The target was a MoaD/ThiS family protein from Aminivibrio, possibly a single domain of it, and the binder was a nanobody.

Target sequence: MQYTVRFFGVLAMNLGVTSGEAVVLELPENPVYGDVLDGIRERFAGHIPPSMWDEEAGCLHRGILAFGADGKFLARNRDLPLPGGGEVRFHLPLSGG

Starting nanobody: QVQLAESGGGLVQPGGSLRLSCSASGGFDGVLYAGWYRQAPGKQRELVASIIMFEEGETNYADSVKGRFTISRDNVEKRVYLEMNNLKPEDTAVYYCNAIEDGDEYWGQGTQVTVSS

The predicted pose of the binder on its target:
């Protein structure tokens, strides 16, 4: 099935997309968050800096925050059901201090 | 570890107002996201409102509360609020504060809001 994700700010720039641009992934039927993460890794192979990915967790780095279009936070748990609003949005906060 | 505490719940008539407050041990200085969830008897916990604590501080609301509820933060008092106006019986639930600090998710114990004539 097709699923939309969006990346914002410097995270979008690092991935070579426009901030807020819809990125469409092809996922299995009845996907969970881990399927979205796998789709991102496949879609951006060669563009994801090693520091953006946590190999042990199979997720993006803990500094990258994920939210549904409904505003629901997605913890770094691959088994989470997908949020409402039909997409996941990713941010990398830069104000870290 | 962050400990969250909600206050401001109670019994109110339909059409009434309440303000919920969430405090964090050590304040909200490292918190990147705060949210209010609610759980009514027999229902799943649902997001009511959220605010990101970085960039422009974008807010989000459940459709059922848009125009009636307002989430806000107070950087001086180190609190997050939920202003609830024009309350309806369907708003009756336990309300939970939620926060994200350094990639970790924290929850408060909950505060009861009851809207009844």
């Amino acid at each position: 099935m097709q699923y939309t994700v969006r990346f914002f700010g410097v995270l979008a720039m690092n991935l070579g997309v426009t901030s807020g641009e819809a990125v469409v992934l092809e996922l299995p039927e009845n996907p969970v968050y881990g399927d979205v993460l796998d789709g991102i890794r496949e879609r951006f192979a060669g563009h994801i800096p090693p520091s953006m990915w946590d190999e042990e967790a199979g997720c993006l780095h803990r500094g990258i925050l994920a939210f549904g279009a409904d505003g629901k936070f997605l913890a770094r748990n691959r088994d989470l059901p997908l949020p409402g609003g039909g997409e996941v949005r990713f941010h990398l906060p830069l104000s870290g201090g | 570890q962050v400990q969250l505490a909600e206050s401001g719940g109670g019994l109110v008539q339909p059409g009434g107002s309440l303000r919920l407050s969430c405090s964090a041990s050590g304040g909200f200085d490292g918190v990147l996201y705060a949210g209010w969830y609610r759980q009514a008897p027999g229902k799943q916990r649902e997001l009511v409102a959220s605010i990101i604590m970085f960039e422009e501080g974008e807010t989000n609301y459940a459709d059922s509360v848009k125009g009636r509820f307002t989430i806000s933060r107070d950087n001086v008092e180190k609190r997050v609020y939920l202003e609830m106006n024009n309350l309806k019986p369907e708003d009756t639930a336990v309300y939970y504060c939620n926060a994200i600090e350094d990639g970790d998710e924290y929850w408060g114990q909950g505060t009861q809001v009851t809207v009844s004539s």

The site combined strand residues Leu65, Phe67 and His91 with loops carrying Arg62, Gly71, Phe73 and Pro93. Numbering is sequential along each chain rather than by an antibody scheme, and residues below belong to the nanobody unless assigned to the target. All structures and binding effects were computed, and none was tested experimentally. Each step was compared with the parent, the best design up to that point.

## Step 1: positions 33 and 55

Tyr33→Phe with Glu55→Pro reduced predicted binding, and the variant could not be placed reliably. In CDR1, Tyr33 had rested against target Phe67 and Phe73 and hydrogen-bonded to the backbone of target Gly71. Phenylalanine lacks the hydroxyl for such a bond. Glu55 had only grazed target His91, but proline may have constrained CDR2.

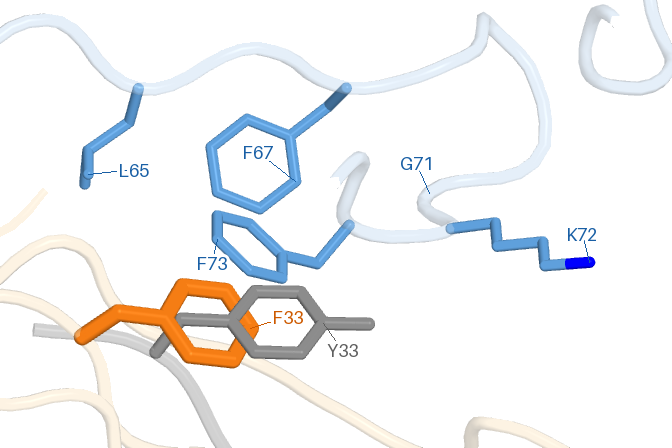
Tyr33→Phe near target Phe67, Gly71 and Phe73, with the old side chain gray, the new one orange and target residues blue. Dashes in these pictures mark polar contacts in a single prediction; the text goes by what most predictions agree on, which may be fewer bonds.

## Step 2: positions 54 and 102

Phe54→Leu and Asp102→Thr were together predicted to be harmful, leaving the docking uncertain. The Phe54 ring in CDR2 had lain against target Leu65, His91 and Pro93, which leucine might cover less well. Asp102 in CDR3 had bonded to target Arg62 through its backbone, and threonine removed a negative charge near that arginine.

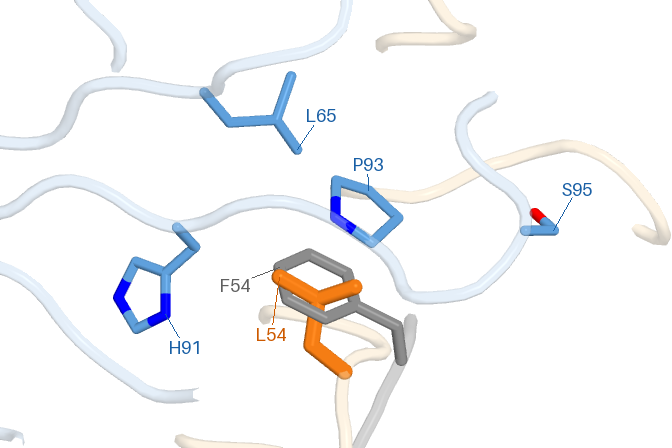
Phe54→Leu beside target Leu65, His91 and Pro93.

## Step 3: positions 54 and 100

With Phe54→Tyr and Ile100→Leu, predicted binding was weaker and no dependable complex emerged. Tyrosine added a polar hydroxyl to the ring facing target Leu65, His91 and Pro93. Leucine moved the branch point of the CDR3 side chain that had touched target Phe73. Either could have disturbed a close fit.

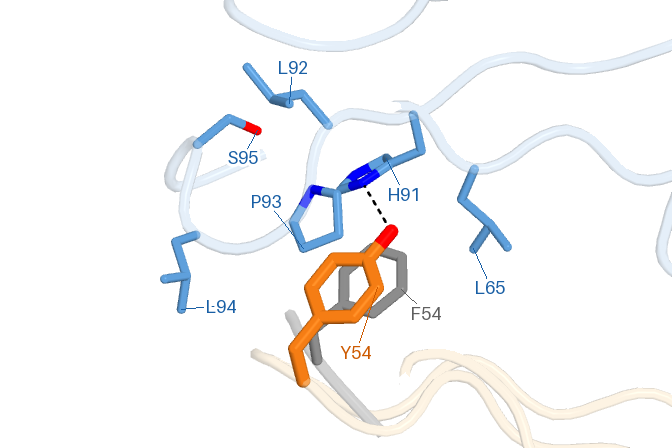
Phe54→Tyr among target Leu65, His91 and Pro93.

## Step 4: positions 32, 100, 103 and 104

Leu32→Ile, Ile100→Trp, Gly103→Arg and Asp104→Ser made the nanobody less likely to bind, by the model, and its placement was doubtful. Leu32 in CDR1 had met target Leu65 and Pro93, while tryptophan added bulk at the contact with target Phe73. The last two mutations put a positive charge near target Arg62 and removed its salt-bridge partner, plausibly a poor exchange.

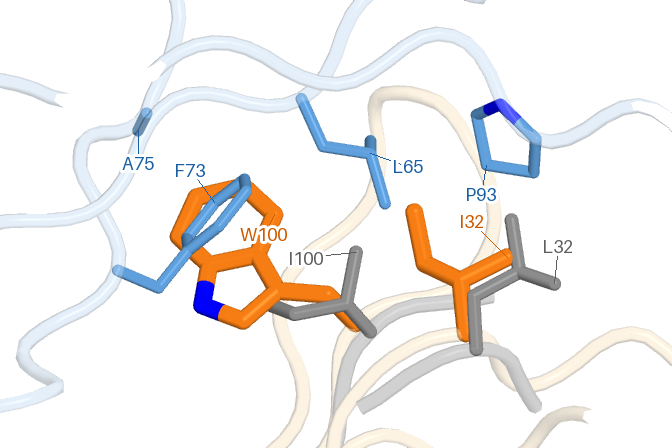
Leu32→Ile and Ile100→Trp near target Leu65, Phe73 and Pro93, with the variant laid onto the parent's pose.

## Step 5: positions 54 and 104

Predicted binding was reduced by Phe54→Tyr with Asp104→Lys, and no orientation was convincing. Lysine replaced the acid paired with target Arg62 with a charge likely to repel it. The added hydroxyl near target Leu65 and Pro93 may also have contributed.

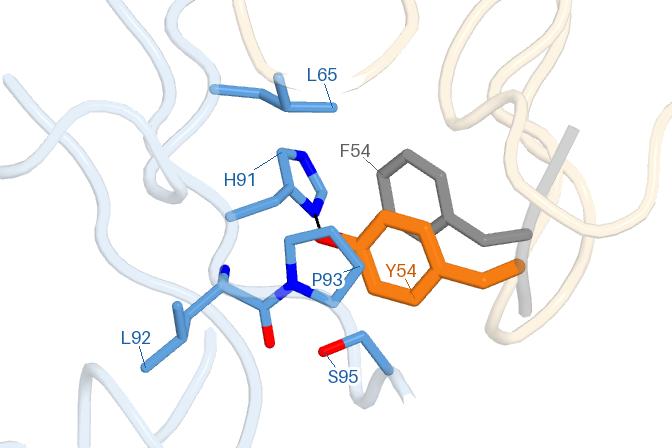
Phe54→Tyr next to target Leu65, His91 and Pro93.

## Step 6: positions 32 and 103

Leu32→Gln and Gly103→Gln improved predicted binding, and this variant became the parent. Gln32 kept leucine's contacts with target Leu65 and Pro93. Where glycine had only brushed target Arg62, Gln103 hydrogen-bonded to the backbone of target Arg62 and Ile64 and leaned against target Arg62 and Arg76. An amide can both donate and accept hydrogen bonds, which suits exposed backbone.

Ile52 and Glu55 also gained contacts with target His91, while Asp104 lost its salt bridge. The new bonds probably helped offset that loss, though neither mutation was tested alone.

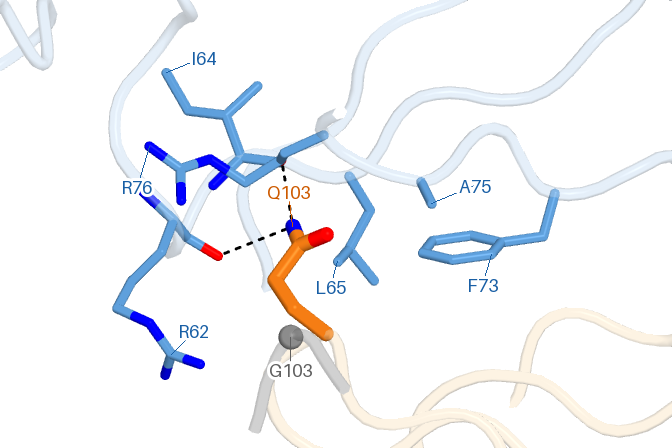
Gly103→Gln beside target Arg62, Ile64 and Arg76.

## Step 7: positions 32 and 100

The pair Gln32→Met and Ile100→Phe gave weaker predicted binding. Met32 still met target Leu65 and Pro93, and Phe100 still met target Phe73. However, Asp102 lost its backbone bond to target Arg62, and Gln103 traded the backbone of target Ile64 for that of target Arg76. The larger ring may have nudged CDR3 aside.

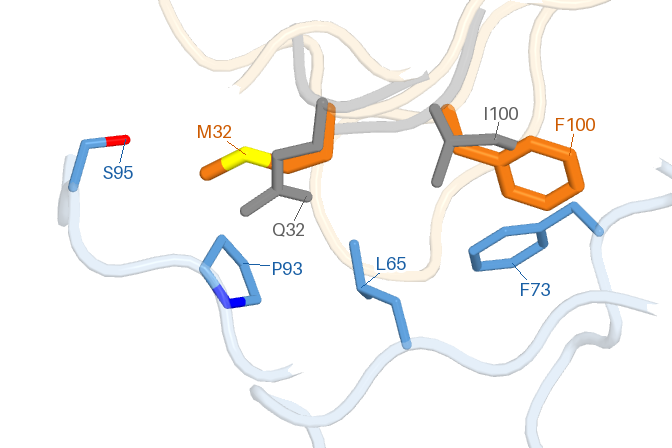
Gln32→Met and Ile100→Phe against target Leu65, Phe73 and Pro93.

## Step 8: positions 54 and 100

Phe54→Tyr with Ile100→Pro was predicted to be very harmful, and the model found no trustworthy arrangement. Proline removes a backbone NH and restricts the chain, so it may have distorted CDR3 where isoleucine had touched target Phe73. Tyrosine again altered the ring facing target Leu65, His91 and Pro93, but its share could not be separated.

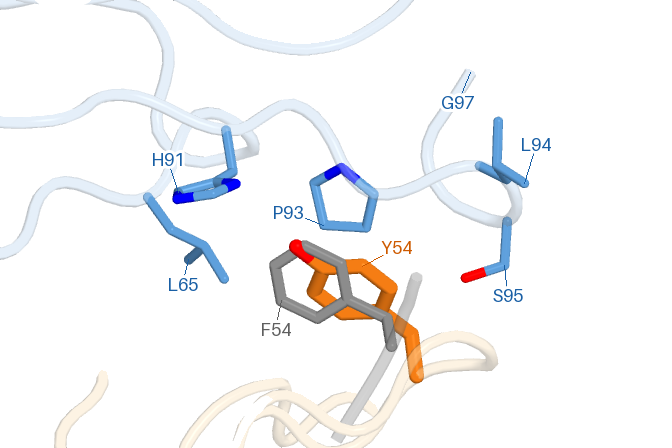
Phe54→Tyr near target Leu65, His91 and Pro93.

## Step 9: positions 30 and 100

After Gly30→Ile and Ile100→Val, predicted binding was stronger, and both were carried forward. Position 30 in CDR1 made no lasting target contact before or after. Valine kept the contact with target Phe73 using a smaller side chain. Ser50, already hydrogen-bonded to the backbone of target Gly71, now also nestled against it. These small shifts did not clearly explain the gain.

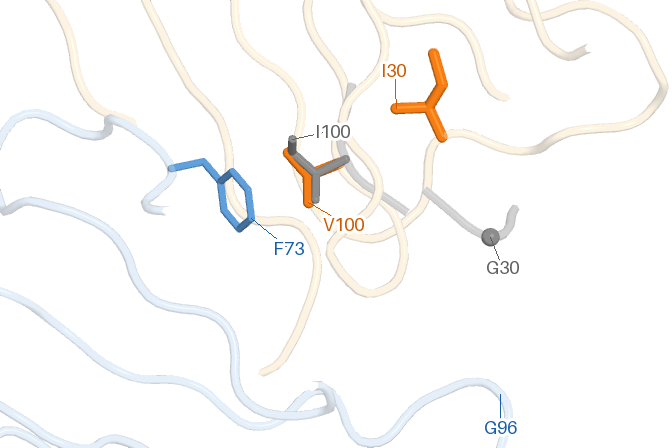
Gly30→Ile and Ile100→Val with target Phe73 and Gly96.

## Step 10: positions 32, 50, 52 and 100

Gln32→Met, Ser50→Val, Ile52→Val and Val100→Ile greatly reduced predicted binding and left the complex poorly defined. In CDR2, valine could not replace the Ser50 hydroxyl as a partner for target Gly71, and it shortened the side chain at 52 that had spanned target Phe67 and His91. The other mutations altered contacts with target Leu65, Pro93 and Phe73, so no single cause stood out.

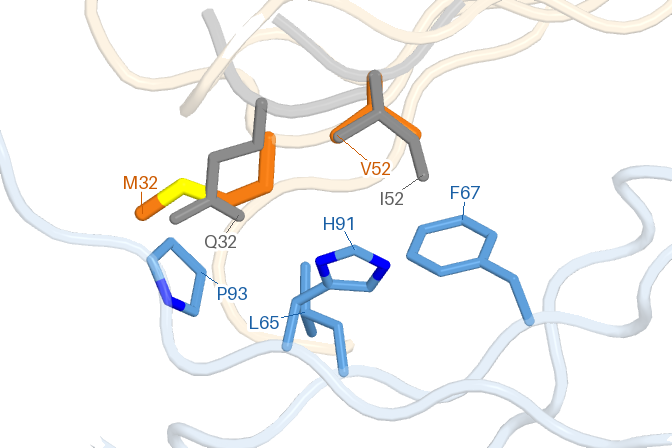
Gln32→Met and Ile52→Val near target Leu65, Phe67, His91 and Pro93.

## Step 11: positions 34, 54, 57 and 58

The variant with Ala34→Val, Phe54→Met, Gly57→Asp and Glu58→Ile was more likely to bind, by the model, and became the parent. Flexible Met54 lay along target Leu92 and Pro93, giving up the ring's contacts with target Leu65 and His91. Ile58, also in CDR2, took up target His91 in place of glutamate's salt bridge with target Arg89. Positions 34 and 57 made no persistent target contact.

Met53 gained a backbone-to-backbone hydrogen bond with target Leu94, and Glu105 reached target Phe73. Ser50 lost its close packing with target Gly71, and Glu55 its bond to target His91. The pattern suggested that CDR2 had settled more favorably along the target chain.

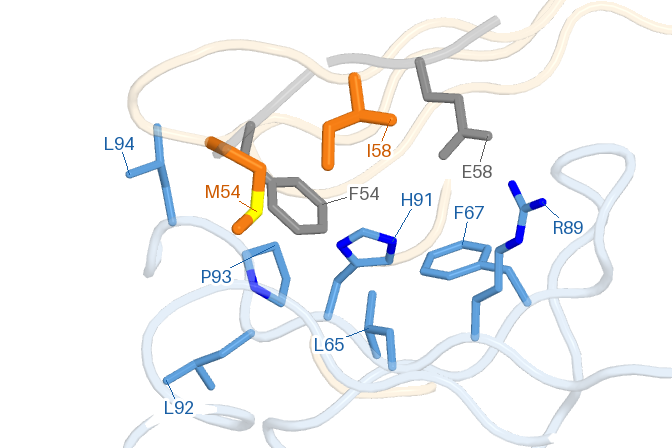
Phe54→Met and Glu58→Ile by target Arg89, His91, Leu92 and Pro93.

## Step 12: positions 52 and 55

Predicted binding was much weaker with Ile52→Val and Glu55→Trp. The shorter Val52 kept target Phe67 but no longer reached target His91. Trp55 rested on target Ser95, whereas glutamate had skimmed target Leu94. Asp102 gained contact with target Arg62, and framework Asn60 lost target Asp70. The new contacts apparently did not compensate for those lost.

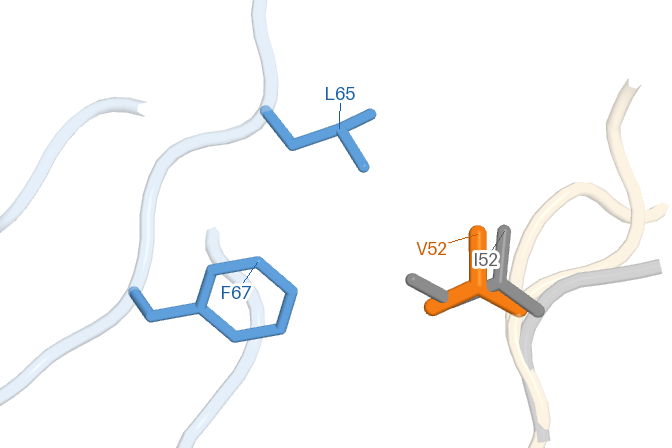
Ile52→Val near target Leu65 and Phe67, with the parent laid onto the new pose.

## Step 13: positions 33, 52, 55 and 100

Tyr33→His, Ile52→Leu, Glu55→Phe and Val100→Lys made binding far less likely, by the model, with no credible docking. Three of these positions had touched target Phe67 or Phe73. Histidine is shorter and more polar than tyrosine, and lysine brought charge to a nonpolar contact, so both were plausible liabilities. Position 55 had been peripheral.

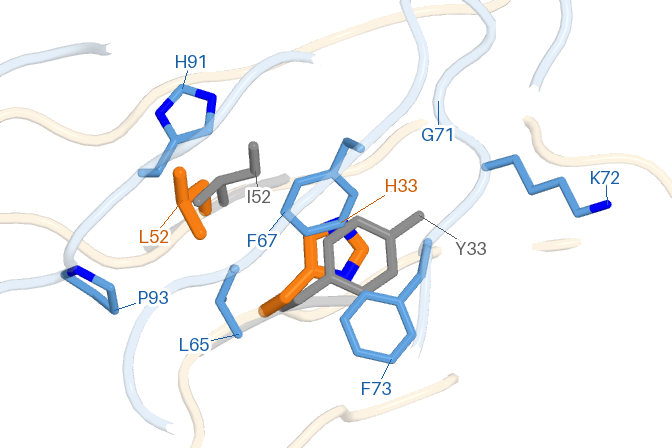
Tyr33→His and Ile52→Leu around target Phe67, Gly71, Phe73 and His91.

## Step 14: positions 32, 33, 101 and 103

Together, Gln32→Leu, Tyr33→Asn, Glu101→Asn and Gln103→Leu were predicted to be highly harmful, and the binding mode was unresolved. Asparagine removed the ring that had met target Phe67 and Phe73. Leucine at 103 lacked the amide that had bonded to the backbone of target Arg62, Ile64 and Arg76. These seemed likelier causes than restoring Leu32 or changing Glu101, which had no stable target contact.

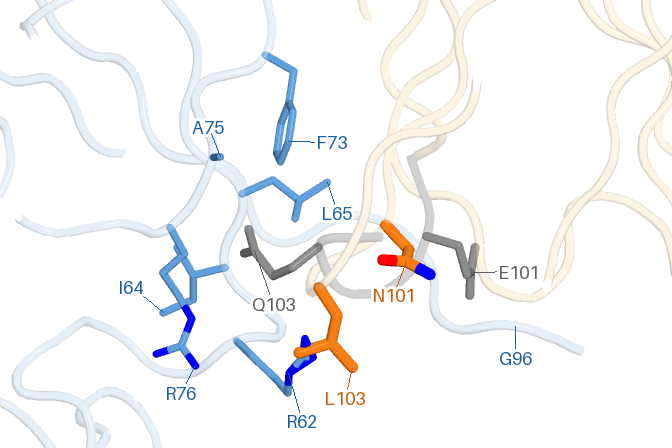
Gln103→Leu and Glu101→Asn with target Arg62, Ile64 and Arg76, the variant laid onto the parent's pose.

## Step 15: positions 32 and 100

Gln32→Val and Val100→Ile sharply reduced predicted binding. Both positions kept their partners, target Leu65 and Pro93 for 32 and target Phe73 for 100. Yet Tyr33 and Glu105 lost target Phe73, and Asn60 lost target Asp70. Modest changes in shape may therefore have loosened neighboring contacts.

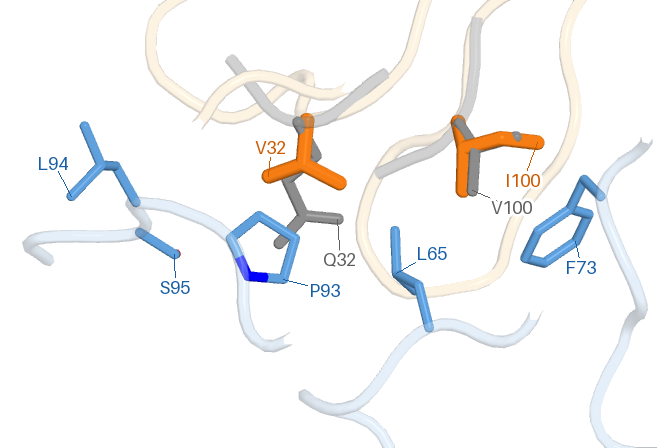
Gln32→Val and Val100→Ile beside target Leu65, Phe73 and Pro93.

## Step 16: positions 100 and 103

Val100→Ile with Gln103→Gly left predicted binding far weaker. Ile100 reached target Leu65 as well as Phe73, but Gly103 only grazed target Arg62. Glutamine's hydrogen bonds to the target backbone and its contact with target Arg76 disappeared, probably outweighing the extra nonpolar contact.

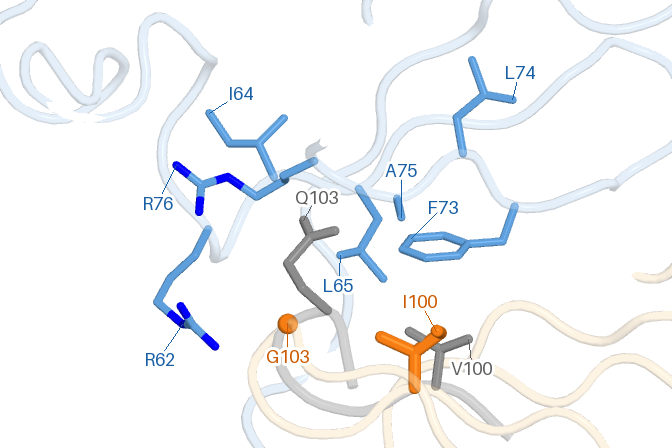
Gln103→Gly and Val100→Ile near target Arg62, Ile64, Leu65, Phe73 and Arg76.

## Step 17: positions 30 and 101

Ile30→Val and Glu101→Ile were jointly predicted to be helpful, giving a new parent. Val30 touched target Gly96 near the C-terminus, where isoleucine had held no regular contact. Position 101 in CDR3 remained without a consistent partner. Any effect of removing its charge was presumably indirect, and the contacts offered only a partial explanation.

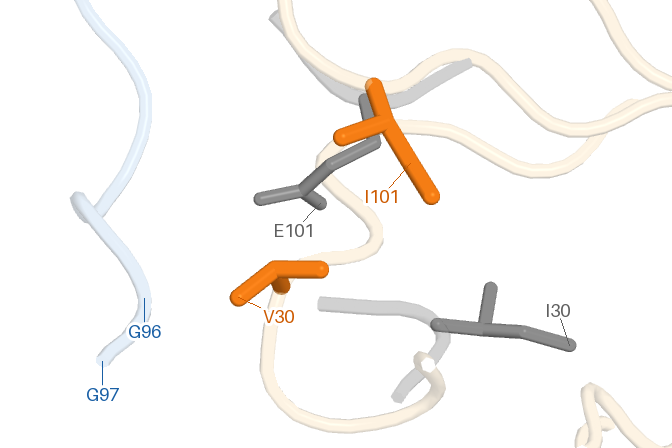
Ile30→Val and Glu101→Ile with target Gly96 and Gly97, the parent laid onto the new pose.

## Step 18: positions 55 and 105

The model rated the Glu55→Phe, Glu105→Asp variant less likely to bind. Phe55, like glutamate, only skimmed target Leu94. In CDR3, aspartate kept the charge but lost the contact with target Phe73, probably because it is one methylene shorter. Ser50 also lost its hydrogen bond to target Gly71.

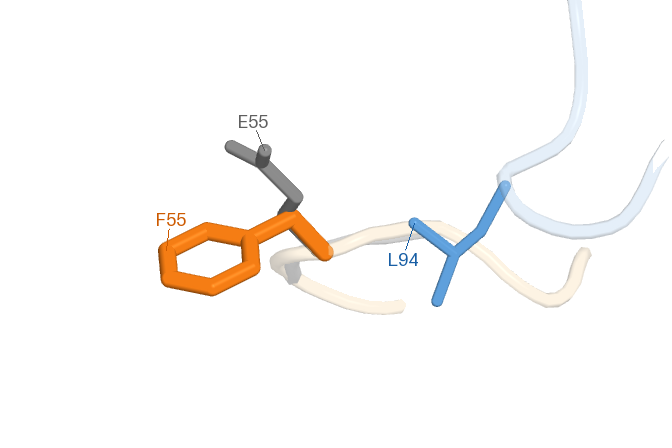
Glu55→Phe beside target Leu94.

## Step 19: positions 52, 53, 54 and 103

Predicted binding was greatly reduced by Ile52→Leu, Met53→Leu, Met54→Lys and Gln103→Gly. Both leucines preserved their positions' contacts. Lys54 left target Leu92 and Pro93 to hydrogen-bond with target His91, while Ile58 lost that histidine and Val30 lost target Gly96. Gly103 again gave up glutamine's hydrogen bonds. Asp104 regained its salt bridge with target Arg62, but this apparently could not cover the losses.

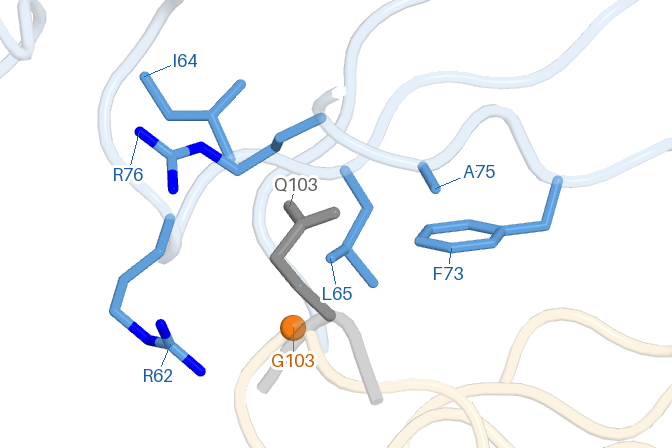
Gln103→Gly near target Arg62, Ile64 and Arg76.

## The resulting design

The best design came from step 17 and combined the mutations retained in steps 6, 9, 11 and 17. Its predicted binding was much stronger than that of the starting nanobody, and its interface was modeled with confidence.

Final nanobody: QVQLAESGGGLVQPGGSLRLSCSASGGFDVVQYVGWYRQAPGKQRELVASIIMMEEDITNYADSVKGRFTISRDNVEKRVYLEMNNLKPEDTAVYYCNAVIDQDEYWGQGTQVTVSS

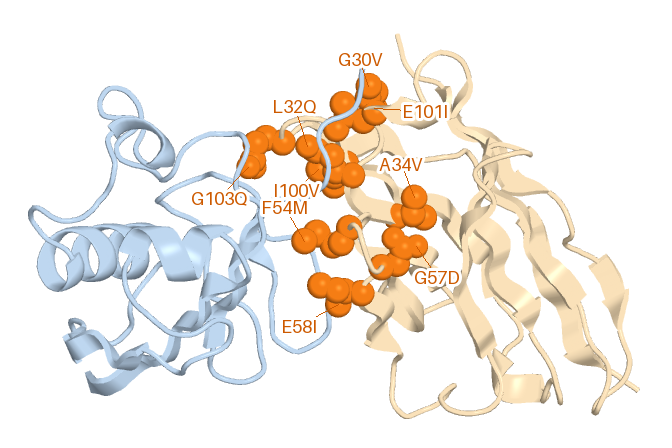
The final complex, with the target pale blue, the nanobody pale orange and side chains that differ from the start as orange spheres.

## What the predictions favored

Because mutations always came in groups, preferences at single positions remained inferences. Around target Phe67 and Phe73, the predictions favored Tyr33 for its ring and hydroxyl, Ile52 for its reach to target His91, compact Val100, and glutamate's length at 105. Tyr33 and the small, polar Ser50 bonded to the backbone of target Gly71, flanked by framework Leu47 and Asn60.

Along target Leu65 and His91 through Gly96, they favored Gln32, flexible nonpolar Met54, and branched Ile58 and Val30, with the Met53 backbone bonding to target Leu94. At target Arg62, they favored an amide at 103 to engage exposed backbone and an acid at 102, which formed a salt bridge in the final model. The Asp104 salt bridge appeared dispensable.

The predictions argued against combinations that removed Tyr33 or Gln103, shortened Ile52, put tyrosine or lysine at 54, placed proline, charge or extra bulk at 100, or added positive charge near target Arg62. Aromatic residues at 55 brought no evident benefit.